Side-chain edits in a minibinder against ATP synthase subunit delta

The target was ATP synthase subunit delta from the Parcubacteria group, possibly a single domain of it.

Target sequence: MKISNRQYAVSLYETVKDAKNNEQKKEVIKNFITLLVKNNNLNKASGIIEEFNKIWAKETGIIDATVFSATKLDKESLEDLEKFAINVSGAKEVIIDNQIDKEVLAGFILKVGDQILDGSMKTKIKELKAEMGK

Starting binder sequence: SKAELYTPLSMMRDIFKEVLPDLKALLPKVKARDALEGTKESKEAVENTKRNIEISKALIKQTADKMEKLAN

Co-folded model of the target and the binder:
Amino acid sequence: MKISNRQYAVSLYETVKDAKNNEQKKEVIKNFITLLVKNNNLNKASGIIEEFNKIWAKETGIIDATVFSATKLDKESLEDLEKFAINVSGAKEVIIDNQIDKEVLAGFILKVGDQILDGSMKTKIKELKAEMGK
Amino acid sequence: SKAELYTPLSMMRDIFKEVLPDLKALLPKVKARDALEGTKESKEAVENTKRNIEISKALIKQTADKMEKLAN
């Protein structure tokens, strides 16, 4: 009988979700890892953890986002992008990973779920022109 | 919150840090058993223990790397 990484992850998530406190959550995860070792399935742990984290993020209302920029964005810029990403996605929280991509010549490109927000210089210039044309 | 994502990752990392010493302590025991018995099962136990040690090391690094990214 083969159980997929996702089936393991769903089972782990349901058990962790039902745990009453962090100590019980830790014990559930420990039993899971111990079972993988016992059954010689520890090689599957990386994939199961990846699927578990996806389920956990989805069910807690937390969405991962990536921002591409030519240089590292400062903390205030990342916080502003987080707030904006929460607003457009409807999530409770957004965790932004700032990746450096020199092909993003100016500004940023933000990916949130299936959405892409283009905050590049081209878009900023267009917005400035609209403001001046009032 | 970020804390909610951190809790499962930090628990997993800590558990692998607990499992790794246990696997390292098991290795000489399964090697000694294999030296005495020399069966397919005893040899597989040695190889599985070695593999689980390396996987546990890799998973500690993987979970620590994910936590560092979230802490930014």
């Amino acid at each position: 009988m083969k159980i997929s990484n996702r089936q393991y992850a769903v089972s782990l998530y349901e058990t962790v979700k039902d745990a009453k406190n962090n100590e019980q959550k830790k014990e559930v995860i420990k039993n899971f890892i111990t079972l993988l070792v016992k059954n010689n399935n520890l090689n599957k742990a990386s994939g199961i953890i990846e699927e578990f984290n996806k389920i956990w993020a989805k069910e807690t209302g937390i969405i991962d986002a990536t921002v591409f920029s030519a240089t590292k964005l400062d903390k205030e810029s990342l916080e502003d992008l987080e707030k904006f990403a929460i607003n457009v996605s409807g999530a409770k929280e957004v965790i932004i990973d700032n990746q450096i991509d020199k092909e993003v010549l100016a500004g940023f490109i933000l990916k949130v779920g299936d959405q892409i927000l283009d905050g590049s210089m081209k878009t900023k210039i267009k917005e400035l022109k609209a403001e001046m044309g009032k | 919150s970020k804390a909610e994502l951190y809790t499962p990752l930090s628990m997993m990392r800590d558990i692998f840090k607990e499992v790794l010493p246990d696997l390292k302590a098991l290795l000489p025991k399964v090697k000694a058993r294999d030296a005495l018995e020399g069966t397919k099962e005893s040899k597989e136990a040695v190889e599985n223990t070695k593999r689980n040690i390396e996987i546990s090391k890799a998973l500690i690094k993987q979970t620590a790397d994910k936590m560092e990214k979230l802490a930014n």

All structures and effects on binding described here were computed, and none was tested by experiment.

1. M12L + S56K ranked worse than the starting binder, which remained the baseline. Binder Met12, on the first helix, had rested against target Ile49 and Phe52, while Ser56, on the second, only grazed target Leu42. The candidate could not be placed reliably. A branched leucine may have fitted poorly, or a long, charged lysine may have been unwelcome beside Leu42.

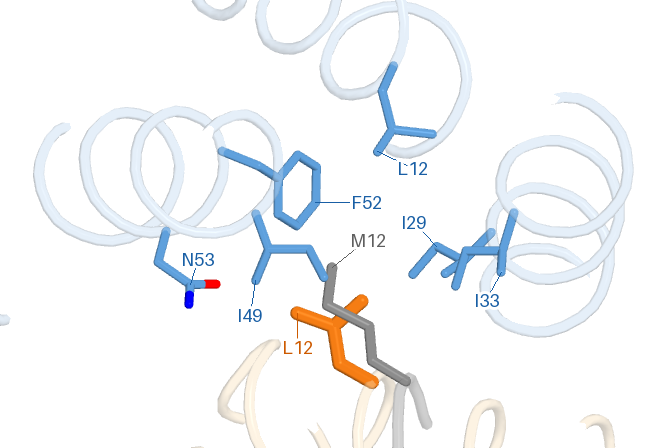
M12L near target Ile29, Ile49 and Phe52, with the old side chain in gray, the new one in orange and target residues in blue. Here and below, any dashes link polar atoms that lie close in one sampled model; the text goes by what most predictions agree on, which may be fewer bonds.

2. E4M + K66N left predicted affinity about the same and was not kept. Binder Glu4 had made a backbone hydrogen bond with target Trp56 and touched Ile62, whereas Met4 found no steady partner. Position 66 stayed marginal, near target Asn53. The pose shifted, bringing binder Met12 onto target Ile29 and binder Leu59 onto target Ala45, which may have offset the losses.

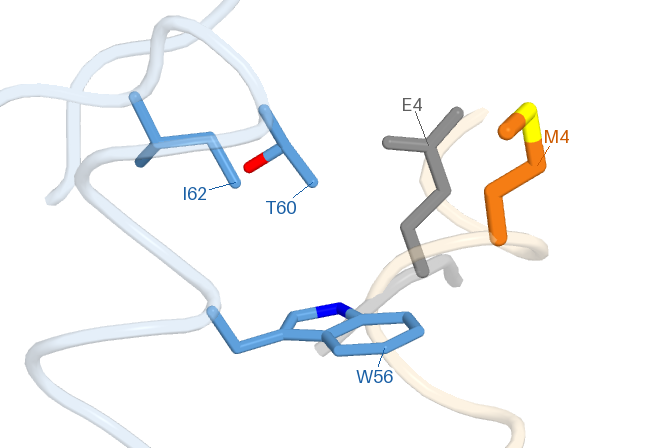
E4M beside target Trp56, Thr60 and Ile62.

3. N48S + L70F also made no clear difference to the ranking, and the baseline stood. Binder Asn48 had hydrogen-bonded to Asn40 in a target loop, which the shorter serine hardly reached. Near the binder's C-terminus, Phe70 kept the leucine's contact with target Ile95 and added Asp64. Either the two changes cancelled or neither mattered much.

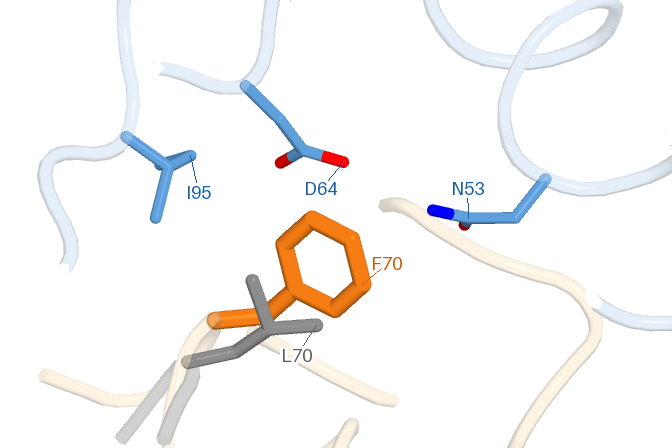
L70F with target Asn53, Asp64 and Ile95.

4. With L9S + M12Y, the ranking was essentially unchanged, so neither edit was retained. Binder position 9 only skimmed target Asn53 as either leucine or serine. Tyr12 preserved the methionine's contacts with target Ile49 and Phe52 and extended to Ile29, so this hydrophobic patch could apparently accommodate a ring. The pose moved, however, and binder Phe16 lost target Ile49.

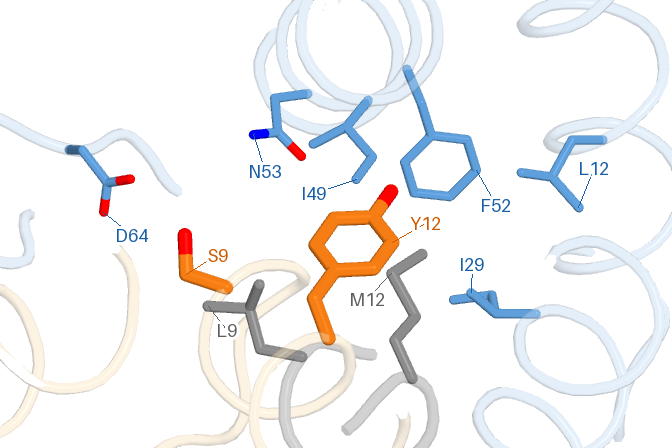
M12Y and L9S with target Ile29, Ile49, Phe52, Asn53 and Asp64.

5. R51E + T63V produced a large predicted gain and became the baseline. On the binder's second helix, Thr63 had lacked a steady partner, but Val63 settled against target Ile49. Replacing a hydroxyl with a methyl keeps the shape while removing a polar group that is costly to bury, a plausible source of the gain. Position 51 stayed peripheral, brushing target Asn40 as arginine and Asn43 as glutamate, although the charge reversal could also have contributed. Elsewhere, binder Lys2 left target Ile95 for a salt bridge with Glu82 and a backbone hydrogen bond with Glu93, while binder Glu18 lost its salt bridges to target Lys26 and Lys30.

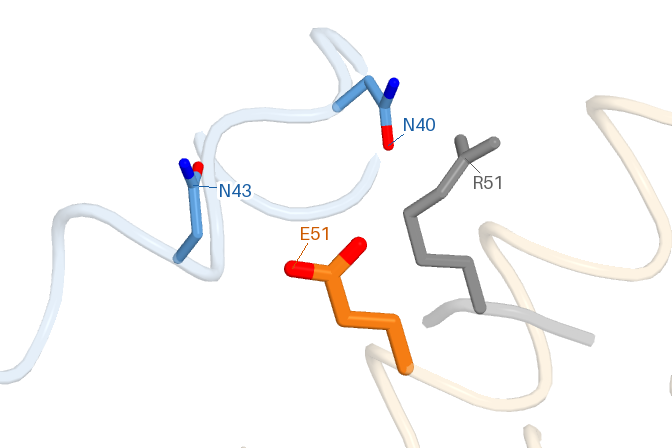
R51E near target Asn40 and Asn43.

6. M12I + I55Y ranked far worse than the new baseline. Binder Met12 now spanned target Ile29, Ile49 and Phe52, and the shorter, β-branched isoleucine no longer reached Ile29. Tyr55 met the same target residues as Ile55, Leu42 and Asn43, but nearby binder Leu59 lost Leu42. The salt bridge from binder Lys2 also disappeared. Too little reach at 12 or too much bulk at 55 could have been responsible.

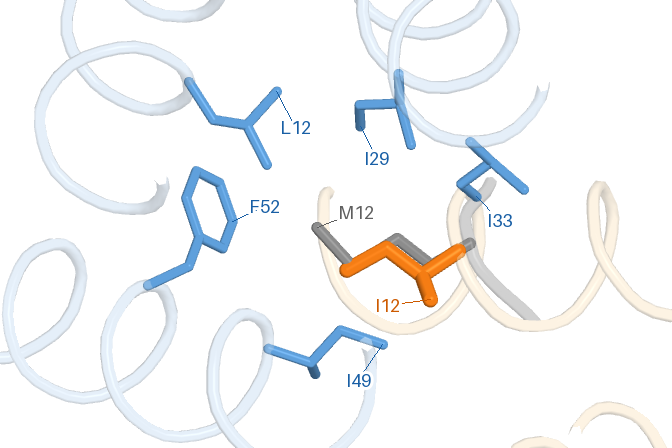
M12I among target Ile29, Ile33, Ile49 and Phe52.

7. K2E + V19R was expected to reduce affinity and was set aside. Binder Lys2 had paired with target Glu82 and hydrogen-bonded with Glu93 and the backbone of Val94. Glutamate held none of these contacts, consistent with repulsion from an acidic patch. Arg19 leaned on target Ile33, which the valine had only brushed, while binder Phe16 slipped off target Ile49.

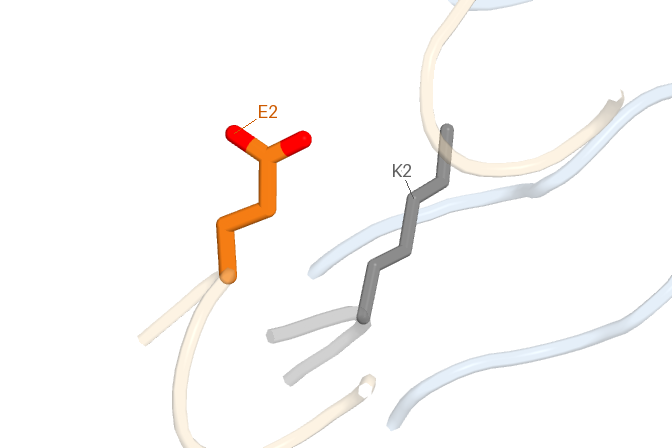
K2E, with the old binder superposed on the new pose and no target residue near enough to draw.

8. A large predicted loss followed F16Y + E18I, which was discarded. Binder Phe16 had lain against target Ile33 and Ile49, and Glu18 had been loosely associated with target Lys26 and Lys30. No dependable pose emerged. The tyrosine may have pushed a hydroxyl into a nonpolar site, while the isoleucine removed a negative charge near the lysines.

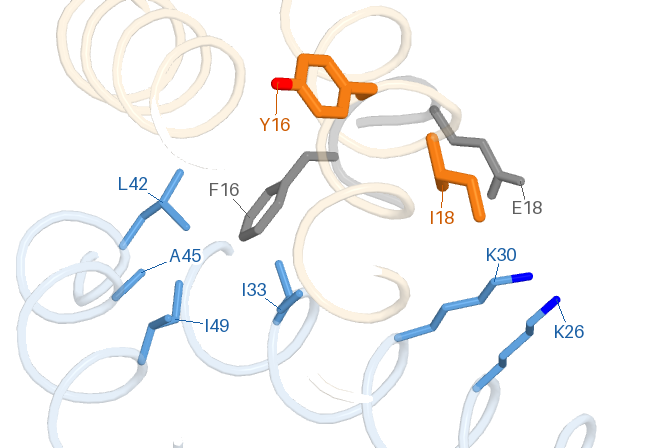
F16Y and E18I with target Lys26, Lys30, Ile33, Leu42, Ala45 and Ile49.

9. S1D + V19I ranked worse, leaving the baseline in place. Ser1, at the binder's N-terminus, had made only glancing contacts, and aspartate there put a negative charge close to target Glu93. Ile19 made fuller contact with target Ile33 than the valine had. As with K2E, an acid at this end of the binder was the likelier liability, though it was not tried alone.

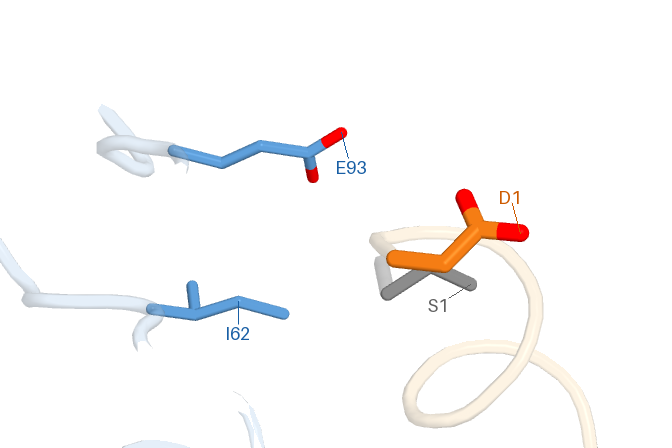
S1D beside target Ile62 and Glu93.

10. E4Q + T7S was expected to reduce affinity sharply and was dropped. In the baseline, binder Glu4 lay against target Trp56 and Thr7 just reached target Asn22. The candidate had no trustworthy pose. Both edits were conservative, and the old contacts did not explain so large an effect.

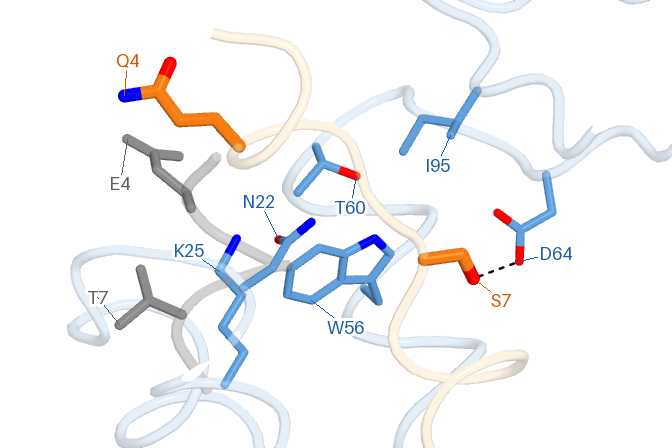
E4Q and T7S with target Asn22, Lys25, Trp56 and Ile95.

11. For L5F + L59I, the result was a large predicted loss, and the baseline held. Binder Leu5 had sat against target Trp56, but the bulkier phenylalanine met Ile62 instead, and binder Glu4 also lost Trp56. Binder Leu59 had covered target Leu42, Ala45 and Ser46. Isoleucine kept Ala45 and picked up Ile49, while the hydrogen bond from binder Gln62 to the target Ser46 backbone disappeared. Both sites stayed hydrophobic, which suggested that shape mattered as well as chemistry.

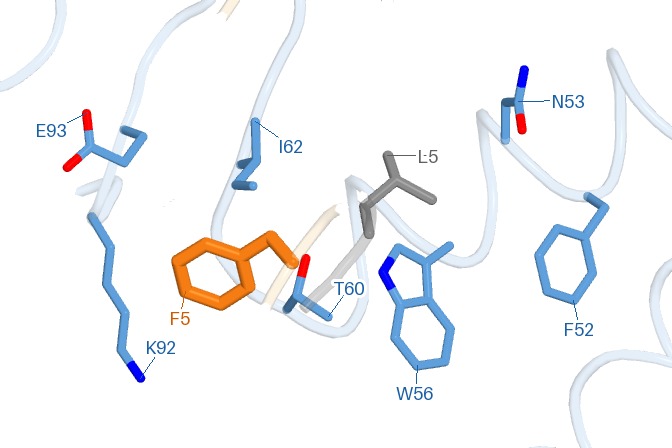
L5F with target Phe52, Trp56, Thr60 and Ile62.

12. K2R + L9E ranked far below the baseline and was not adopted. Binder Lys2 had engaged target Glu82, Glu93 and Val94, while Leu9 lay at the margin of target Ile49 and Asn53. The modelled pose was uncertain. Arginine kept the positive charge, but its broad guanidinium group may not have fitted the lysine's site. Alternatively, glutamate may have brought a charge too close to hydrophobic Ile49.

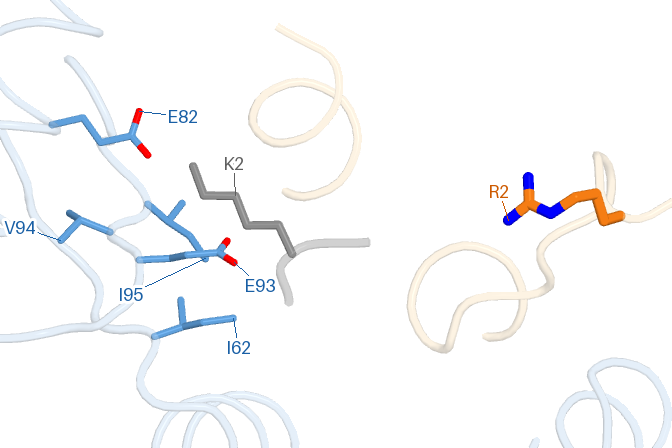
K2R near target Glu82, Glu93 and Val94, with the variant superposed on the earlier design's pose.

13. L9G + V63T gave a large predicted loss and was rejected. Binder Val63 had contacted target Ile49, with Leu9 lightly flanking the same residue, and the candidate could not be positioned with confidence. Threonine restored the hydroxyl at 63, and glycine may have weakened the first helix as well as removing the leucine side chain.

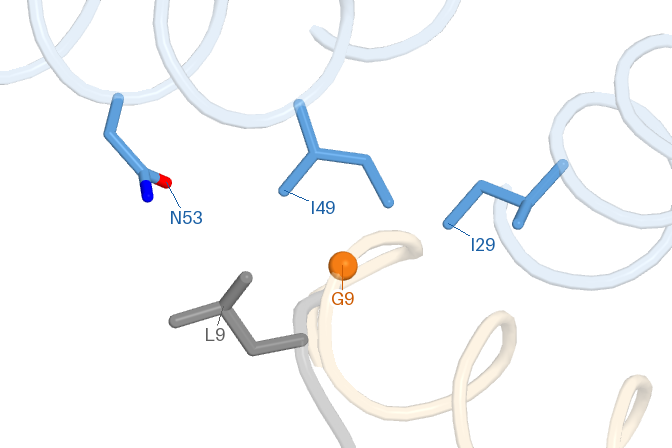
L9G near target Ile29, Ile49 and Asn53, with the variant superposed on the earlier design's pose.

14. L9H + V63T likewise ranked far worse and was not carried forward. Binder Leu9 and Val63 were again replaced beside target Ile49, and again no reliable pose resulted. A similar loss with such different residues at 9 pointed toward the shared return to Thr63. That remained an inference, because both candidates also gave up Leu9.

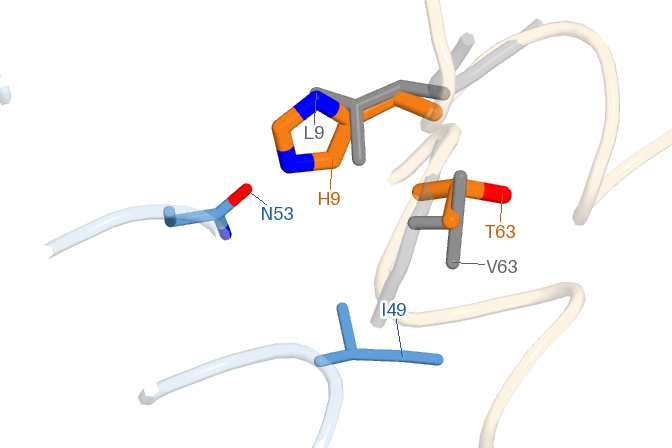
L9H and V63T near target Ile49 and Asn53, with the variant superposed on the earlier design's pose.

15. M11L + L59V was expected to reduce affinity, so the baseline stayed. Binder Met11 had stretched across target Asn22, Lys25, Lys26 and Ile29, and leucine fell short of Asn22. Val59 gave up the leucine's hold on target Leu42, Ala45 and Ser46 and merely grazed Ile49. Binder Glu18 regained a salt bridge to target Lys30, but binder Lys2 lost target Glu82 and Glu93. Both β-branched replacements at 59 had thus left Leu42 and Ser46, suggesting that leucine's shape suited that surface.

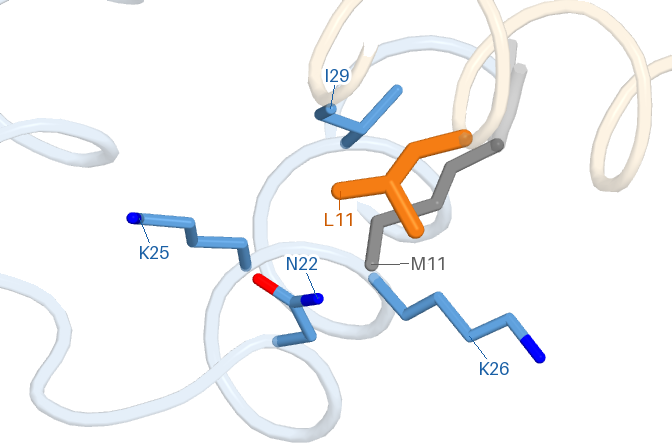
M11L against target Asn22, Lys25, Lys26 and Ile29.

16. F16Y + V63M ranked far worse and was passed over. Binder Phe16 and Val63 had both contacted target Ile49 from their respective helices, and the candidate yielded no convincing pose. This second large loss with Tyr16 fitted the idea of a poorly tolerated hydroxyl, although methionine may also have been too long for the space that Val63 filled.

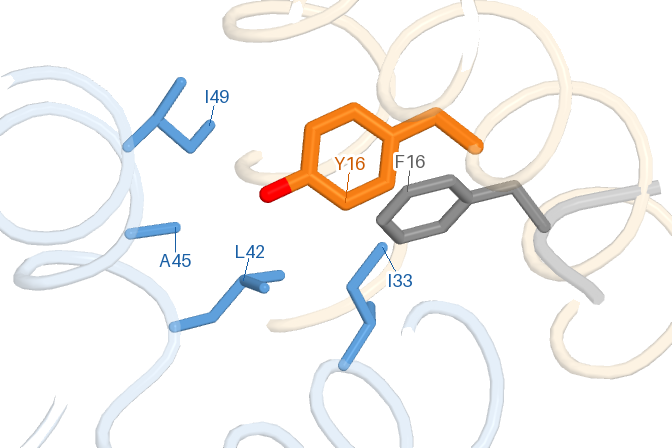
F16Y among target Ile33, Leu42, Ala45 and Ile49.

17. S56A + K66M was expected to enhance affinity and became the baseline. Binder Lys66 had formed a salt bridge with target Asp64. Methionine gave that up and lay against target Ile49 and Glu50, plausibly extending the nonpolar cover begun by Val63. Ala56 grazed target Leu42 just as the serine had, but alanine favors helices and may have helped by steadying the binder.

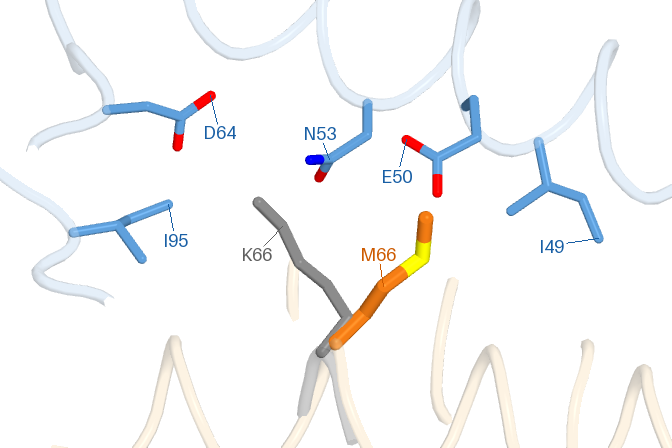
K66M with target Ile49, Glu50, Asn53 and Asp64.

18. P21K + L23Y brought a predicted gain and was adopted as the baseline. Binder position 21 had no steady target partner before or after, and Tyr23 only brushed target Val37 and Leu42, which the leucine had not done. Elsewhere, binder Phe16 gained target Ala45, Val19 gained target Val37, and Asn48 hydrogen-bonded to target Asn40, though binder Asn52 lost target Leu42 and Lys2 lost its hydrogen bond with Glu93. The benefit may have been indirect, since removing a proline can relax a helix and reposition its side chains.

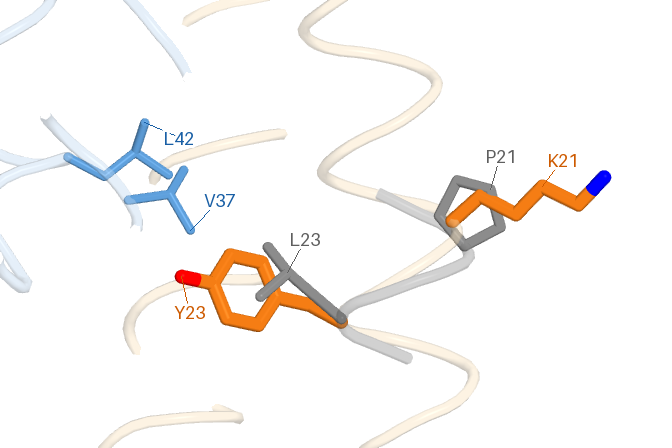
L23Y and P21K with target Val37 and Leu42.

19. K31E + A58M had no appreciable effect on the ranking and was not kept. Neither binder position, 31 on the first helix or 58 on the second, made steady contact with the target before or after, which probably explained why a charge reversal and a larger side chain mattered so little.

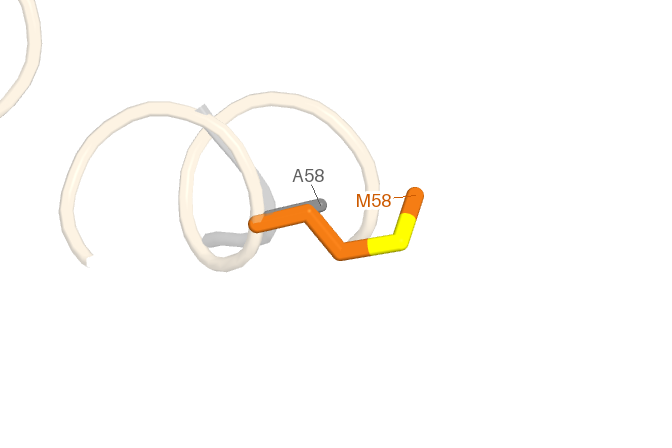
A58M, with no target residue near enough to draw.

The best design was candidate 18, carrying P21K + L23Y + R51E + S56A + T63V + K66M. It ranked far better than the starting binder, and its interface was predicted with confidence.

Final binder sequence: SKAELYTPLSMMRDIFKEVLKDYKALLPKVKARDALEGTKESKEAVENTKENIEIAKALIKQVADMMEKLAN

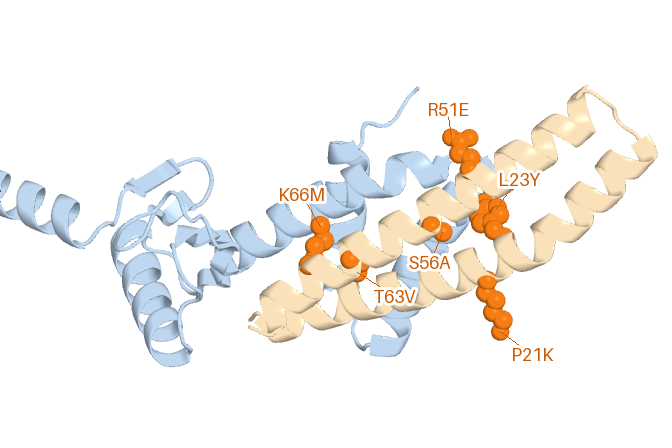
The final complex, with the target in pale blue, the binder in pale orange and the side chains that differ from the start as orange spheres.

The predictions favored close-fitting nonpolar side chains over the target's helical patch of Ile29, Ile33, Leu42, Ala45, Ile49 and Phe52. Target Ile49 was central, covered by binder Met12 and Phe16 from one helix and Val63 and Met66 from the other. Position 12 seemed to need reach, supplied by methionine or tyrosine, and position 63 a compact residue without a hydroxyl. Binder Met11 and Ile15 flanked target Ile29, Leu5 and Pro8 met target Trp56, and Ile55 and Leu59 held target Leu42. At the edges, binder Val19 met target Val37 and Leu70 met target Ile95.

Around this core, the favored design placed complementary polar groups. Binder Lys2 paired with target Glu82 and Lys69 with target Asp97, while Gln62 and Asn48 hydrogen-bonded to target Ser46 and Asn40, respectively. Not every salt bridge needed preserving, since predicted gains accompanied the loss of those made by binder Glu18 and Lys66. A first helix without Pro21 was also favored.

The predictions argued against acids at binder positions 1 and 2, tyrosine at 16, threonine or methionine at 63, β-branched residues at 59, and leucine or isoleucine at 12. Every edit was made as part of a pair, so these preferences remained inferences, best supported where a pattern recurred with different partners, as at positions 16, 59 and 63.